# Shaping a minibinder for an Acinetobacter DUF1311 domain-containing protein

Target sequence: MKLKAIFTTLLALTAMNTWALDLDNLTLDDCKDNADILGYMMTIKSQCNLDEESANSEIAEAIFQMSKQCIAQYGETTMGNATRVGIFSTKSELEETGRNATCLRALTDYPELFD

Starting binder: MSFVEKFVEKENLSEEEKKIIKFAYDYLVFVANTYEKEGMSVEEMMKDPSFDKLAFVGVLMHDDDEPKELTDEELENKEKLKKLVLKAFVEKRK

Backbone model:
């Protein structure tokens, strides 16, 4: 539920041309939301054996650009720990529903994230 | 075996540390793609403090345990692993 809201916001930002957006004043909550989806994305890519040589999607690039700004504002330790929360949540889904179901849901719900 | 898997087999690392480096290397490749689109060379990336910090985030991202703050000793070990990830990144691109 929360990941879909974060994803929808990122999708809207990429459609609005993120170059025009002011990223200089992200709140810690914004950065924690970005870290959550970053942790999800990287865990799914790893566990579902998605092709790492593909170019980053527009949304993946937005996530990395926000991550760069968030690290500048709040530091790499804080943002690394926030990302670990997203990773742990995703691994809990893997344990509860199994790898195949988790991977299918990710590709079904977030196709623009995993092109 | 992938390049990074072959790279870590030569190092004296635990199995957990090898998994951390593999995950962090894959993340760093995605980060590097963004830098390349901005026109930065590998040499420029390696001198950039932001790239170094992103590499450090990458080694913090892998965790099978519940989220918790790391001790100073744990952070020093993560710094060692980050340096190995960066070394692998440069070796691949030679």
């Amino acid at each position: 539920m929360k990941l879909k809201a974060i994803f929808t916001t990122l999708l809207a930002l990429t459609a609005m041309n993120t170059w025009a957006l002011d990223l200089d004043n992200l709140t810690l909550d914004d950065c924690k939301d970005n870290a959550d989806i970053l942790g999800y994305m990287m865990t799914i890519k790893s566990q579902c054996n998605l092709d790492e040589e593909s170019a980053n999607s527009e949304i993946a690039e937005a996530i990395f650009q926000m991550s760069k700004q968030c690290i500048a504002q709040y530091g790499e330790t804080t943002m690394g720990n926030a990302t670990r929360v997203g990773i742990f949540s995703t691994k809990s889904e893997l344990e509860e529903t199994g790898r195949n179901a988790t991977c299918l849901r990710a590709l079904t719900d977030y196709p623009e994230l995993f092109d | 075996m992938s390049f990074v898997e072959k790279f870590v087999e030569k190092e004296n690392l635990s199995e957990e540390e090898k998994k951390i480096i593999k995950f962090a290397y894959d993340y760093l490749v995605f980060v590097a793609n963004t830098y390349e689109k901005e026109g930065m060379s590998v040499e420029e990336m390696m001198k950039d403090p932001s790239f170094d910090k992103l590499a450090f985030v990458g080694v913090l991202m892998h965790d099978d345990d519940e989220p918790k703050e790391l001790t100073d000793e744990e952070l020093e070990n993560k710094e060692k692993l980050k340096k190995l990830v960066l070394k692998a990144f440069v070796e691949k691109r030679k």

All structures and binding outcomes here are computed predictions, with no measurements behind them.

## Step 1

Suppose Phe23Tyr, Lys53Leu, Asp64Glu and Leu70Glu are introduced into the binder. What happens to its binding?

Prediction: It probably weakens, so the starting design remains our baseline, the best so far. There, binder Phe23 rests against target Met42, Ser46 and Ile87, Lys53 meets target Ile71 and Glu76, and Asp64 forms a salt bridge with target Lys91. Disturbing any of these could matter, but the variant cannot be placed reliably.

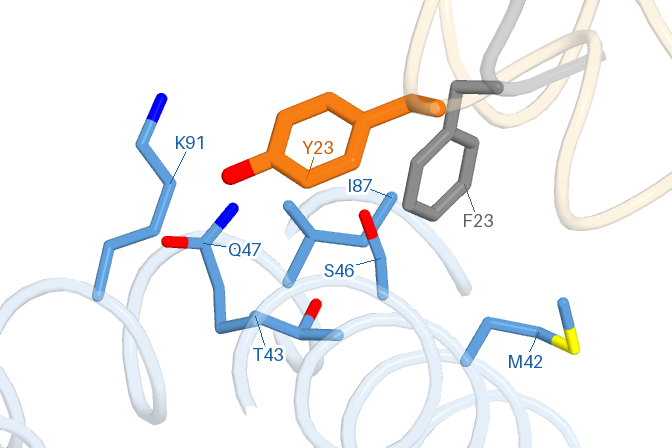
Phe23Tyr, with the old side chain gray, the new one orange, and target residues including Met42, Ser46 and Ile87 blue. In every panel, a dashed line is a polar contact in that particular model; some don't hold up in repeat predictions, and the text doesn't count them.

## Step 2

Would a variant with Tyr27Arg, Glu66Asp and Lys68Ile outcompete the baseline?

Prediction: No, it plausibly loses by a wide margin. Binder Tyr27 lies against target Leu38, Met42 and Phe64, while the two loop residues only graze the target. Charged arginine may suit that oily patch poorly, though the variant's placement is uncertain.

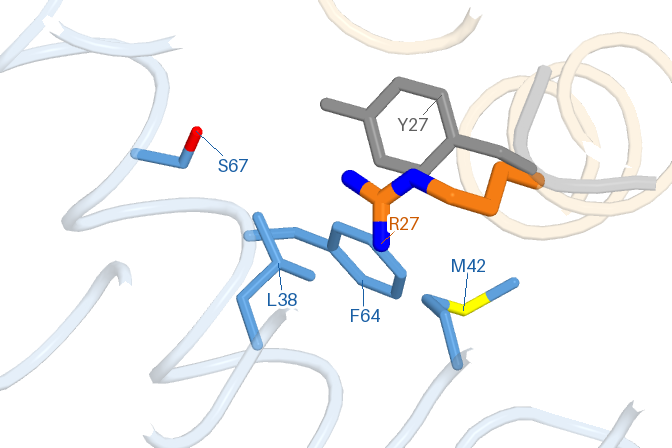
Tyr27Arg, overlaid on the baseline pose, near target Leu38, Met42 and Phe64.

## Step 3

Can you tell whether Phe30Pro, Glu38Asn, Glu66Thr and Leu70Thr improve affinity?

Prediction: No, expected affinity drops sharply, and no dependable complex emerges. In the baseline, Phe30 contacts target Met42, Lys45, Asn56 and Phe64, and Glu38 pairs with target Lys68. Proline removes the ring and may distort helix 2, while neutral asparagine cannot keep a salt bridge.

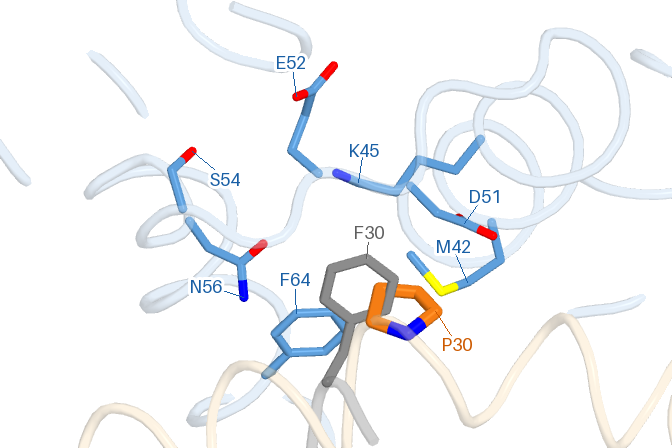
Phe30Pro near target Met42, Lys45, Asn56 and Phe64.

## Step 4

What is the impact of Leu54Phe, Leu60Asp and Leu70Tyr on binding strength?

Prediction: Modelled strength increases greatly, and all three changes enter the baseline. Binder residue 54 moves from target Lys68 and Ile71 to Phe64, bringing two aromatic rings together. Where Leu60 leans on target Gly80, Asp60 makes a salt bridge and a backbone hydrogen bond with target Arg84. Residue 70 only brushes that arginine, before and after. Either new pairing could help, but their effects cannot be separated.

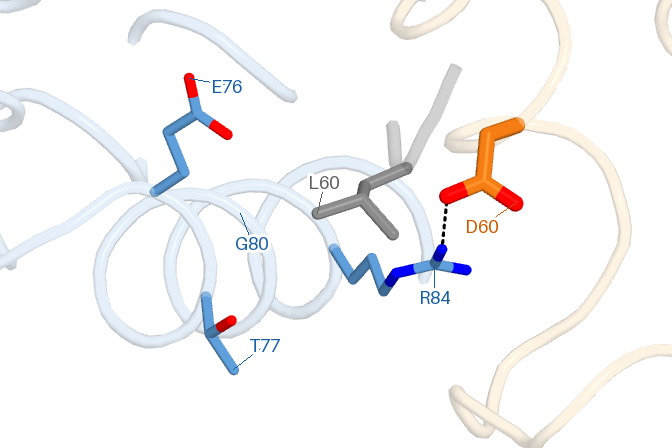
Leu60Asp near target Gly80 and Arg84.

## Step 5

Assuming we build a variant with Glu5Thr, Asn33Leu, Thr34Tyr and Phe54Trp, does it beat the baseline?

Prediction: Probably not; it falls far short. Binder Asn33 hydrogen-bonds to the backbone of target Ser54, and Thr34 to target Glu61. Leucine has no polar group to offer, and larger rings at 34 and 54 may crowd target Phe64. Without a trustworthy model of the variant, this remains conjecture.

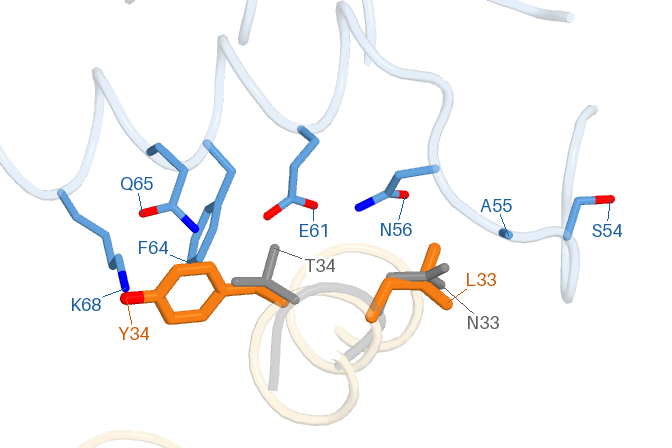
Thr34Tyr and Asn33Leu, overlaid on the baseline pose, near target Ser54, Glu61 and Phe64.

## Step 6

In your opinion, do Asp60Leu, Met61Ala and Phe89Leu push affinity up or down?

Prediction: Down, as computed. Binder residue 60 trades its bonds to target Arg84 for contact with Thr77 and Gly80. Ala61 keeps target Thr83 but no longer reaches Ile87, and binder residue 89 stays off the interface. Either loss may contribute, though neither is tested alone.

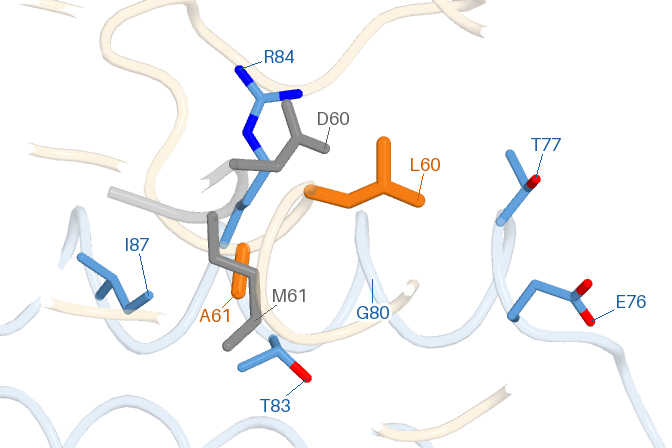
Met61Ala and Asp60Leu near target Thr77, Thr83, Arg84 and Ile87.

## Step 7

Suppose the binder receives Thr34Gln, Met61Ala and Lys68Gly. How does binding respond?

Prediction: It likely improves, and this becomes the baseline. Gln34 gives up threonine's hydrogen bond to target Glu61 and lies against Ala60 and Phe64. Binder Gly68 skims target Thr77 and Asn81. The pose shifts, bringing binder Tyr27 onto target Leu38 and Phe54 onto target Ser67. Ala61 again loses target Ile87, so that contact appears dispensable here.

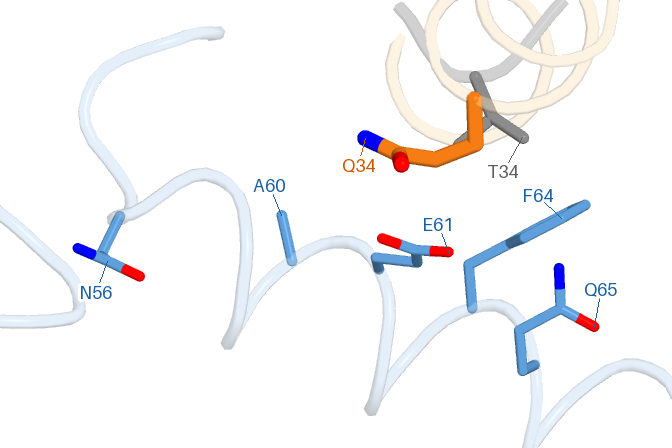
Thr34Gln near target Ala60, Glu61 and Phe64.

## Step 8

Would Phe23Tyr, Tyr27His, Phe30Leu and Asp60Tyr let the binder outcompete the baseline?

Prediction: No, it plausibly loses. In the shifted baseline, Phe30 nestles among target Leu38, Met41, Met42, Ala60 and Ile63; leucine reaches only Met42. Tyr23 leaves target Met42 and Ile87 for polar Ser46 and Gln47, His27 loses target Leu38, and Tyr60 loses the salt bridge to target Arg84. Thinner hydrophobic packing is a reasonable explanation.

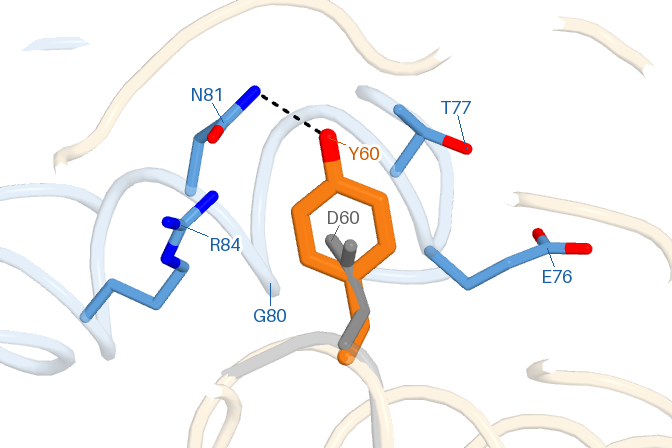
Asp60Tyr near target Thr77, Gly80, Asn81 and Arg84.

## Step 9

Could you say whether Tyr27Phe, Phe30His, Asp65Asn and Gly68Ala improve affinity?

Prediction: No, computed affinity drops steeply. His30 touches target Met42 and Lys45, abandoning most of phenylalanine's hydrophobic cluster, which probably suits a polar ring less well. Phe27 moves from target Leu38 to Met42, and Asn65 gives up a salt bridge and a backbone hydrogen bond with target Arg84.

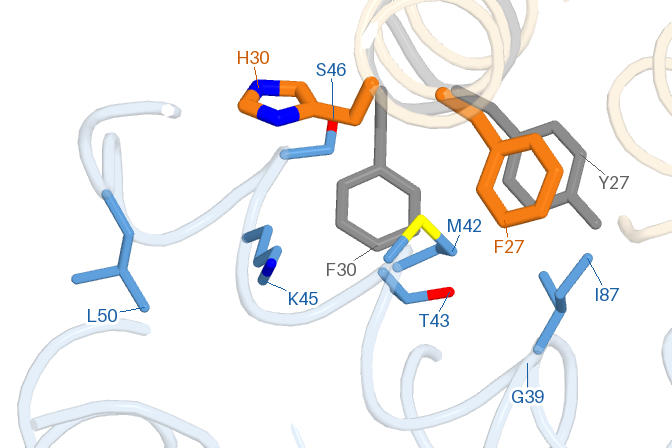
Phe30His and Tyr27Phe, with the old binder overlaid on the new pose, near target Met42 and Lys45.

## Step 10

What effect do Lys37Leu, Phe56His and Asp60Tyr have on binding strength?

Prediction: Modelled strength is about the same, so the baseline stays. Tyr60 rests on target Thr77, and binder positions 60 and 65 both lose their salt bridges to target Arg84. His56 keeps target Glu76 and adds a hydrogen bond to Thr77, while Leu37 makes no lasting contact. Either those bridges are worth little or the new interactions compensate.

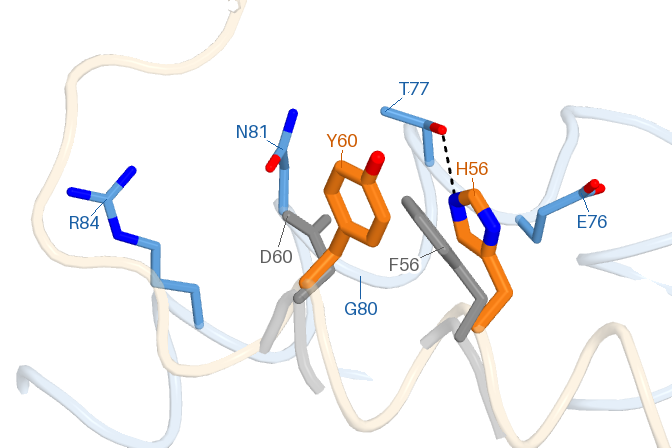
Asp60Tyr and Phe56His near target Glu76, Thr77 and Arg84.

## Step 11

If a variant with Phe30Ile, Glu38Ala and His62Ser is built, does it beat the baseline?

Prediction: Probably not; it falls short. Ile30 meets target Lys45 and Phe64 instead of the cluster around Met41, suggesting that hydrophobicity alone cannot replace the ring. Ala38 forfeits bonds to target Gln65 and Lys68, and Ser62 loses target Ile87 and Lys91, so the cost may be shared.

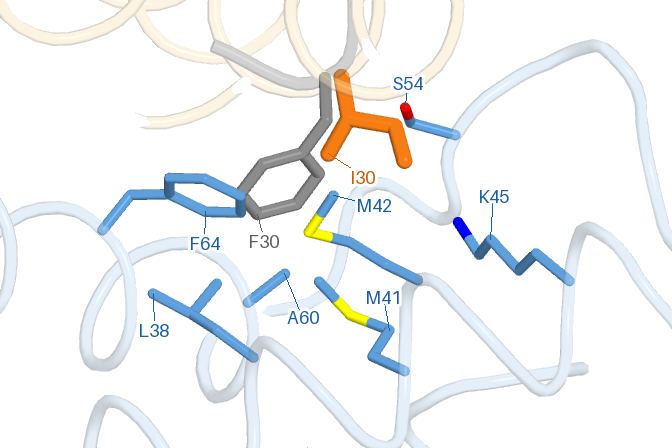
Phe30Ile near target Leu38, Met41, Lys45 and Phe64.

## Step 12

Which way do you think Ala24Gly, Asn33Asp, Ser50Glu and Asp60Leu push affinity?

Prediction: Up, as modelled, and all four join the baseline. Binder Ser50 hardly reaches target Lys68, whereas longer, negative Glu50 forms a salt bridge with it, as binder Glu38 loses its own. Leu60 exchanges target Gly80 and Arg84 for Glu76 and Thr77, and binder Pro67 gains target Val85 and Phe88. Gly24 and Asp33 make no persistent contact. Asp60Leu also features in the losing step 6, so its value may depend on its neighbours, or other changes may outweigh it.

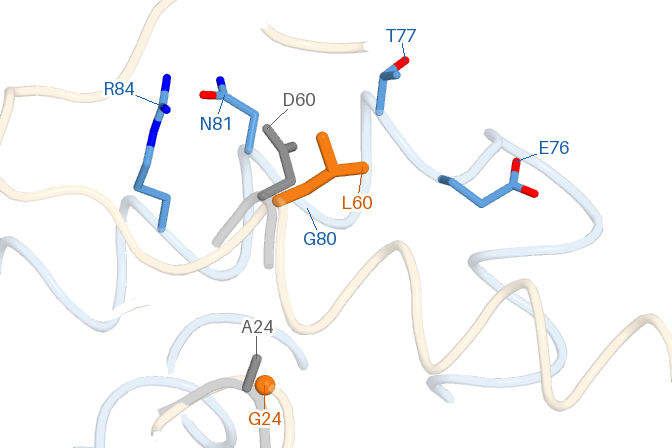
Asp60Leu and Ala24Gly, shown with target Glu76, Thr77 and Arg84.

## Step 13

Suppose we introduce Lys22Arg, Glu50Ser and Phe56Pro. What becomes of binding?

Prediction: It probably weakens greatly. Ser50 still touches target Lys68 but cannot pair with its charge, and Arg22 has no steady partner. Pro56 keeps contact with target Glu76, yet may bend helix 4: binder Lys53 loses that glutamate, and Leu60 loses target Thr77.

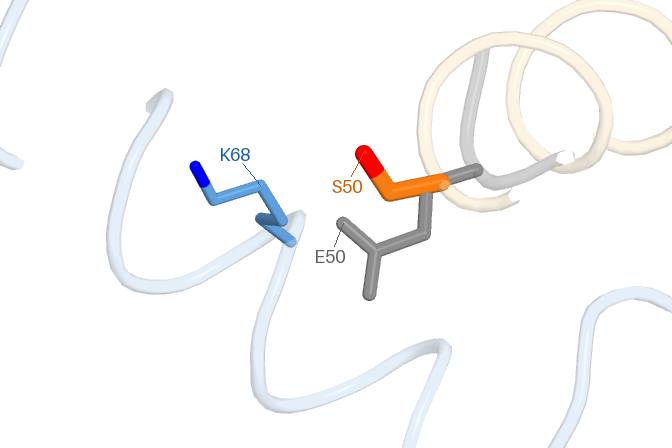
Glu50Ser beside target Lys68.

## Step 14

Would a binder carrying Asp26Asn, Phe30Gln, Tyr35Ala and Phe56Met outcompete the baseline?

Prediction: No, it plausibly loses heavily. Gln30 hydrogen-bonds to target Lys45 but leaves Leu38, Met41, Ala60 and Ile63. Ala35 loses target Phe64, as does binder Phe54, while Met56 keeps target Glu76. Asn26 removes a negative charge near target Asp51, but any relief seems too small to offset the lost aromatic packing.

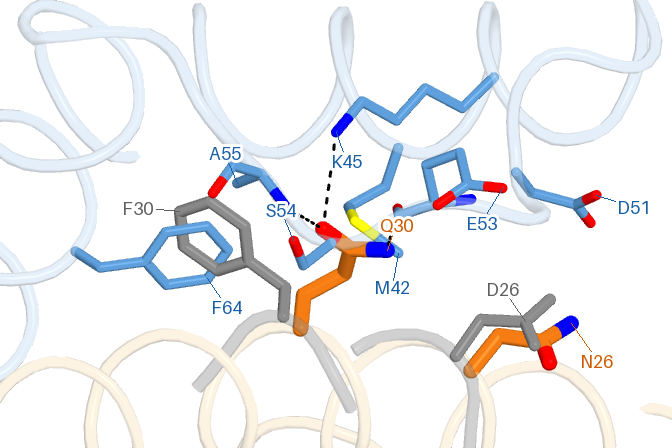
Phe30Gln and Asp26Asn near target Met42, Lys45, Asp51 and Phe64.

## Step 15

Can you judge whether Tyr27Trp, Phe30Lys and Val31Trp improve affinity?

Prediction: No, expected affinity falls a long way. Lys30 leaves the hydrophobic cluster for target Glu52, consistent with the cost of burying a charge. Trp27 shifts from target Leu38 to Met42 and Thr83, and Trp31 extends beyond target Phe64 to Leu38 and Ser67. Extra bulk nearby apparently cannot stand in for binder Phe30.

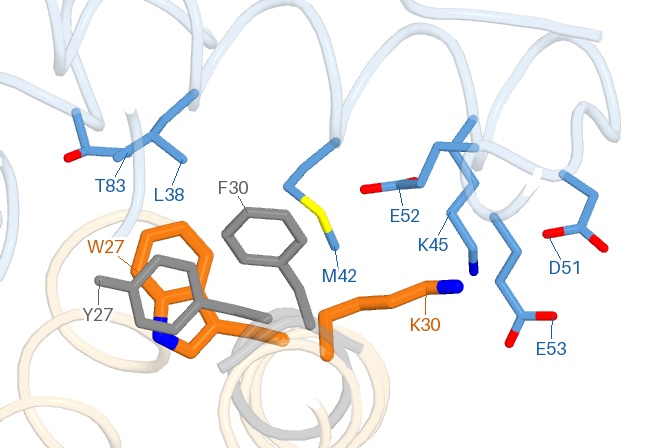
Phe30Lys and Tyr27Trp near target Leu38, Met42, Glu52 and Thr83.

## Step 16

How do Phe23His, Lys53Ala and Val57Asn affect binding strength?

Prediction: Computed strength decreases sharply. His23 lets go of target Met42 and Ile87, and Asn57 moves from target Ile71 and Glu76 to Gly80. Ala53 retains both of lysine's partners, so the likelier causes are the two polar replacements facing nonpolar surface.

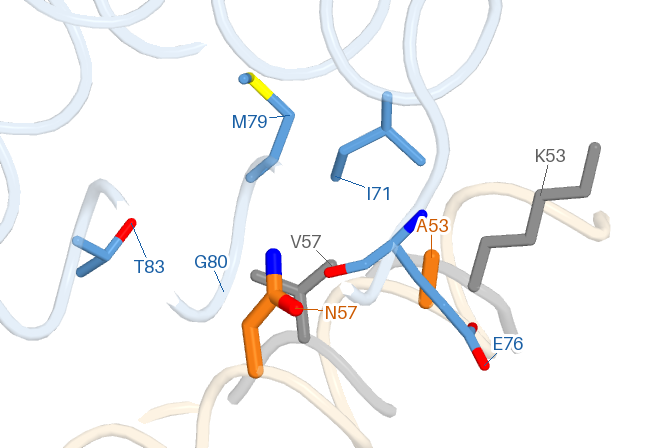
Val57Asn and Lys53Ala near target Ile71, Glu76 and Gly80.

## Step 17

Assuming we make Glu50Asp, Phe54Tyr, Leu60Ile and Pro67Arg, does the variant beat the baseline?

Prediction: Probably not; it trails far behind. Asp50 keeps the charge but loses target Lys68, perhaps because it is shorter. Tyr54 loses target Ser67, and Ile60 moves to target Gly80, Asn81 and Arg84. Arg67 surrenders proline's fit against target Arg84, Val85 and Phe88, merely grazing the like-charged arginine.

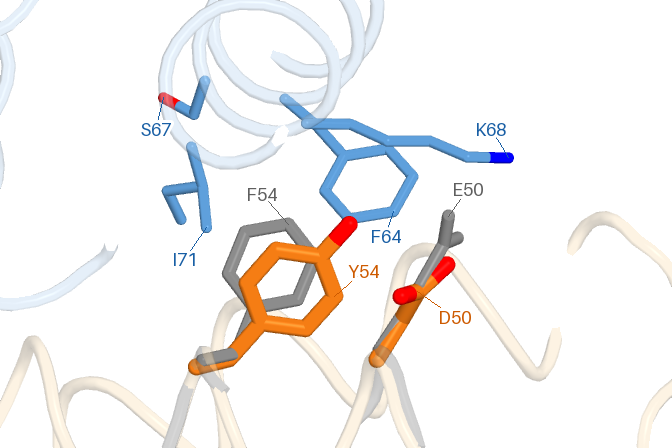
Phe54Tyr and Glu50Asp near target Phe64, Ser67, Lys68 and Ile71.

## What does this target want from a binder?

The best design is the baseline from step 12: MSFVEKFVEKENLSEEEKKIIKFGYDYLVFVADQYEKEGMSVEEMMKDPEFDKFAFVGVLAHDDDEPGEYTDEELENKEKLKKLVLKAFVEKRK

It carries Ala24Gly, Asn33Asp, Thr34Gln, Ser50Glu, Leu54Phe, Met61Ala, Lys68Gly and Leu70Tyr, with position 60 back at leucine. It is predicted to bind far better than the start, through a confidently modelled interface.

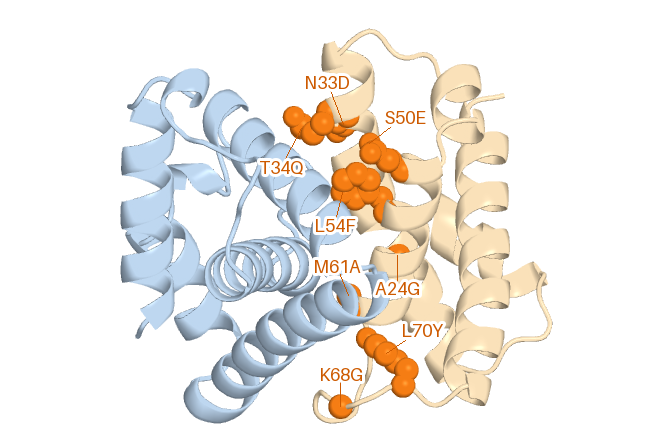
The final complex, with the target pale blue, the binder pale orange, and side chains differing from the start as orange spheres.

Because the changes come in groups, lessons about single positions are inferences. On binder helix 2, the predictions favor aromatic rings against nonpolar surface: Phe30 among target Leu38, Met41, Ala60 and Ile63, Phe23 on target Met42 and Ile87, and Tyr27 on target Leu38. Every variant replacing one of these fares worse. Binder Val31, Gln34 and Tyr35 surround target Phe64, joined by Phe54 from helix 4.

Elsewhere on helix 4, they favor hydrophobic Val57 against target Ile71 and long, acidic Glu50 opposite target Lys68. Position 60 is more permissive, and its salt bridge appears optional. In the binder's loop, Pro67, Gly68 and Tyr70 fit along the target helix bearing Asn81, Arg84 and Phe88.

The predictions disfavor proline in the contacting helices, polar or charged replacements for the hydrophobic anchors, and larger rings at binder positions 27, 31 and 54.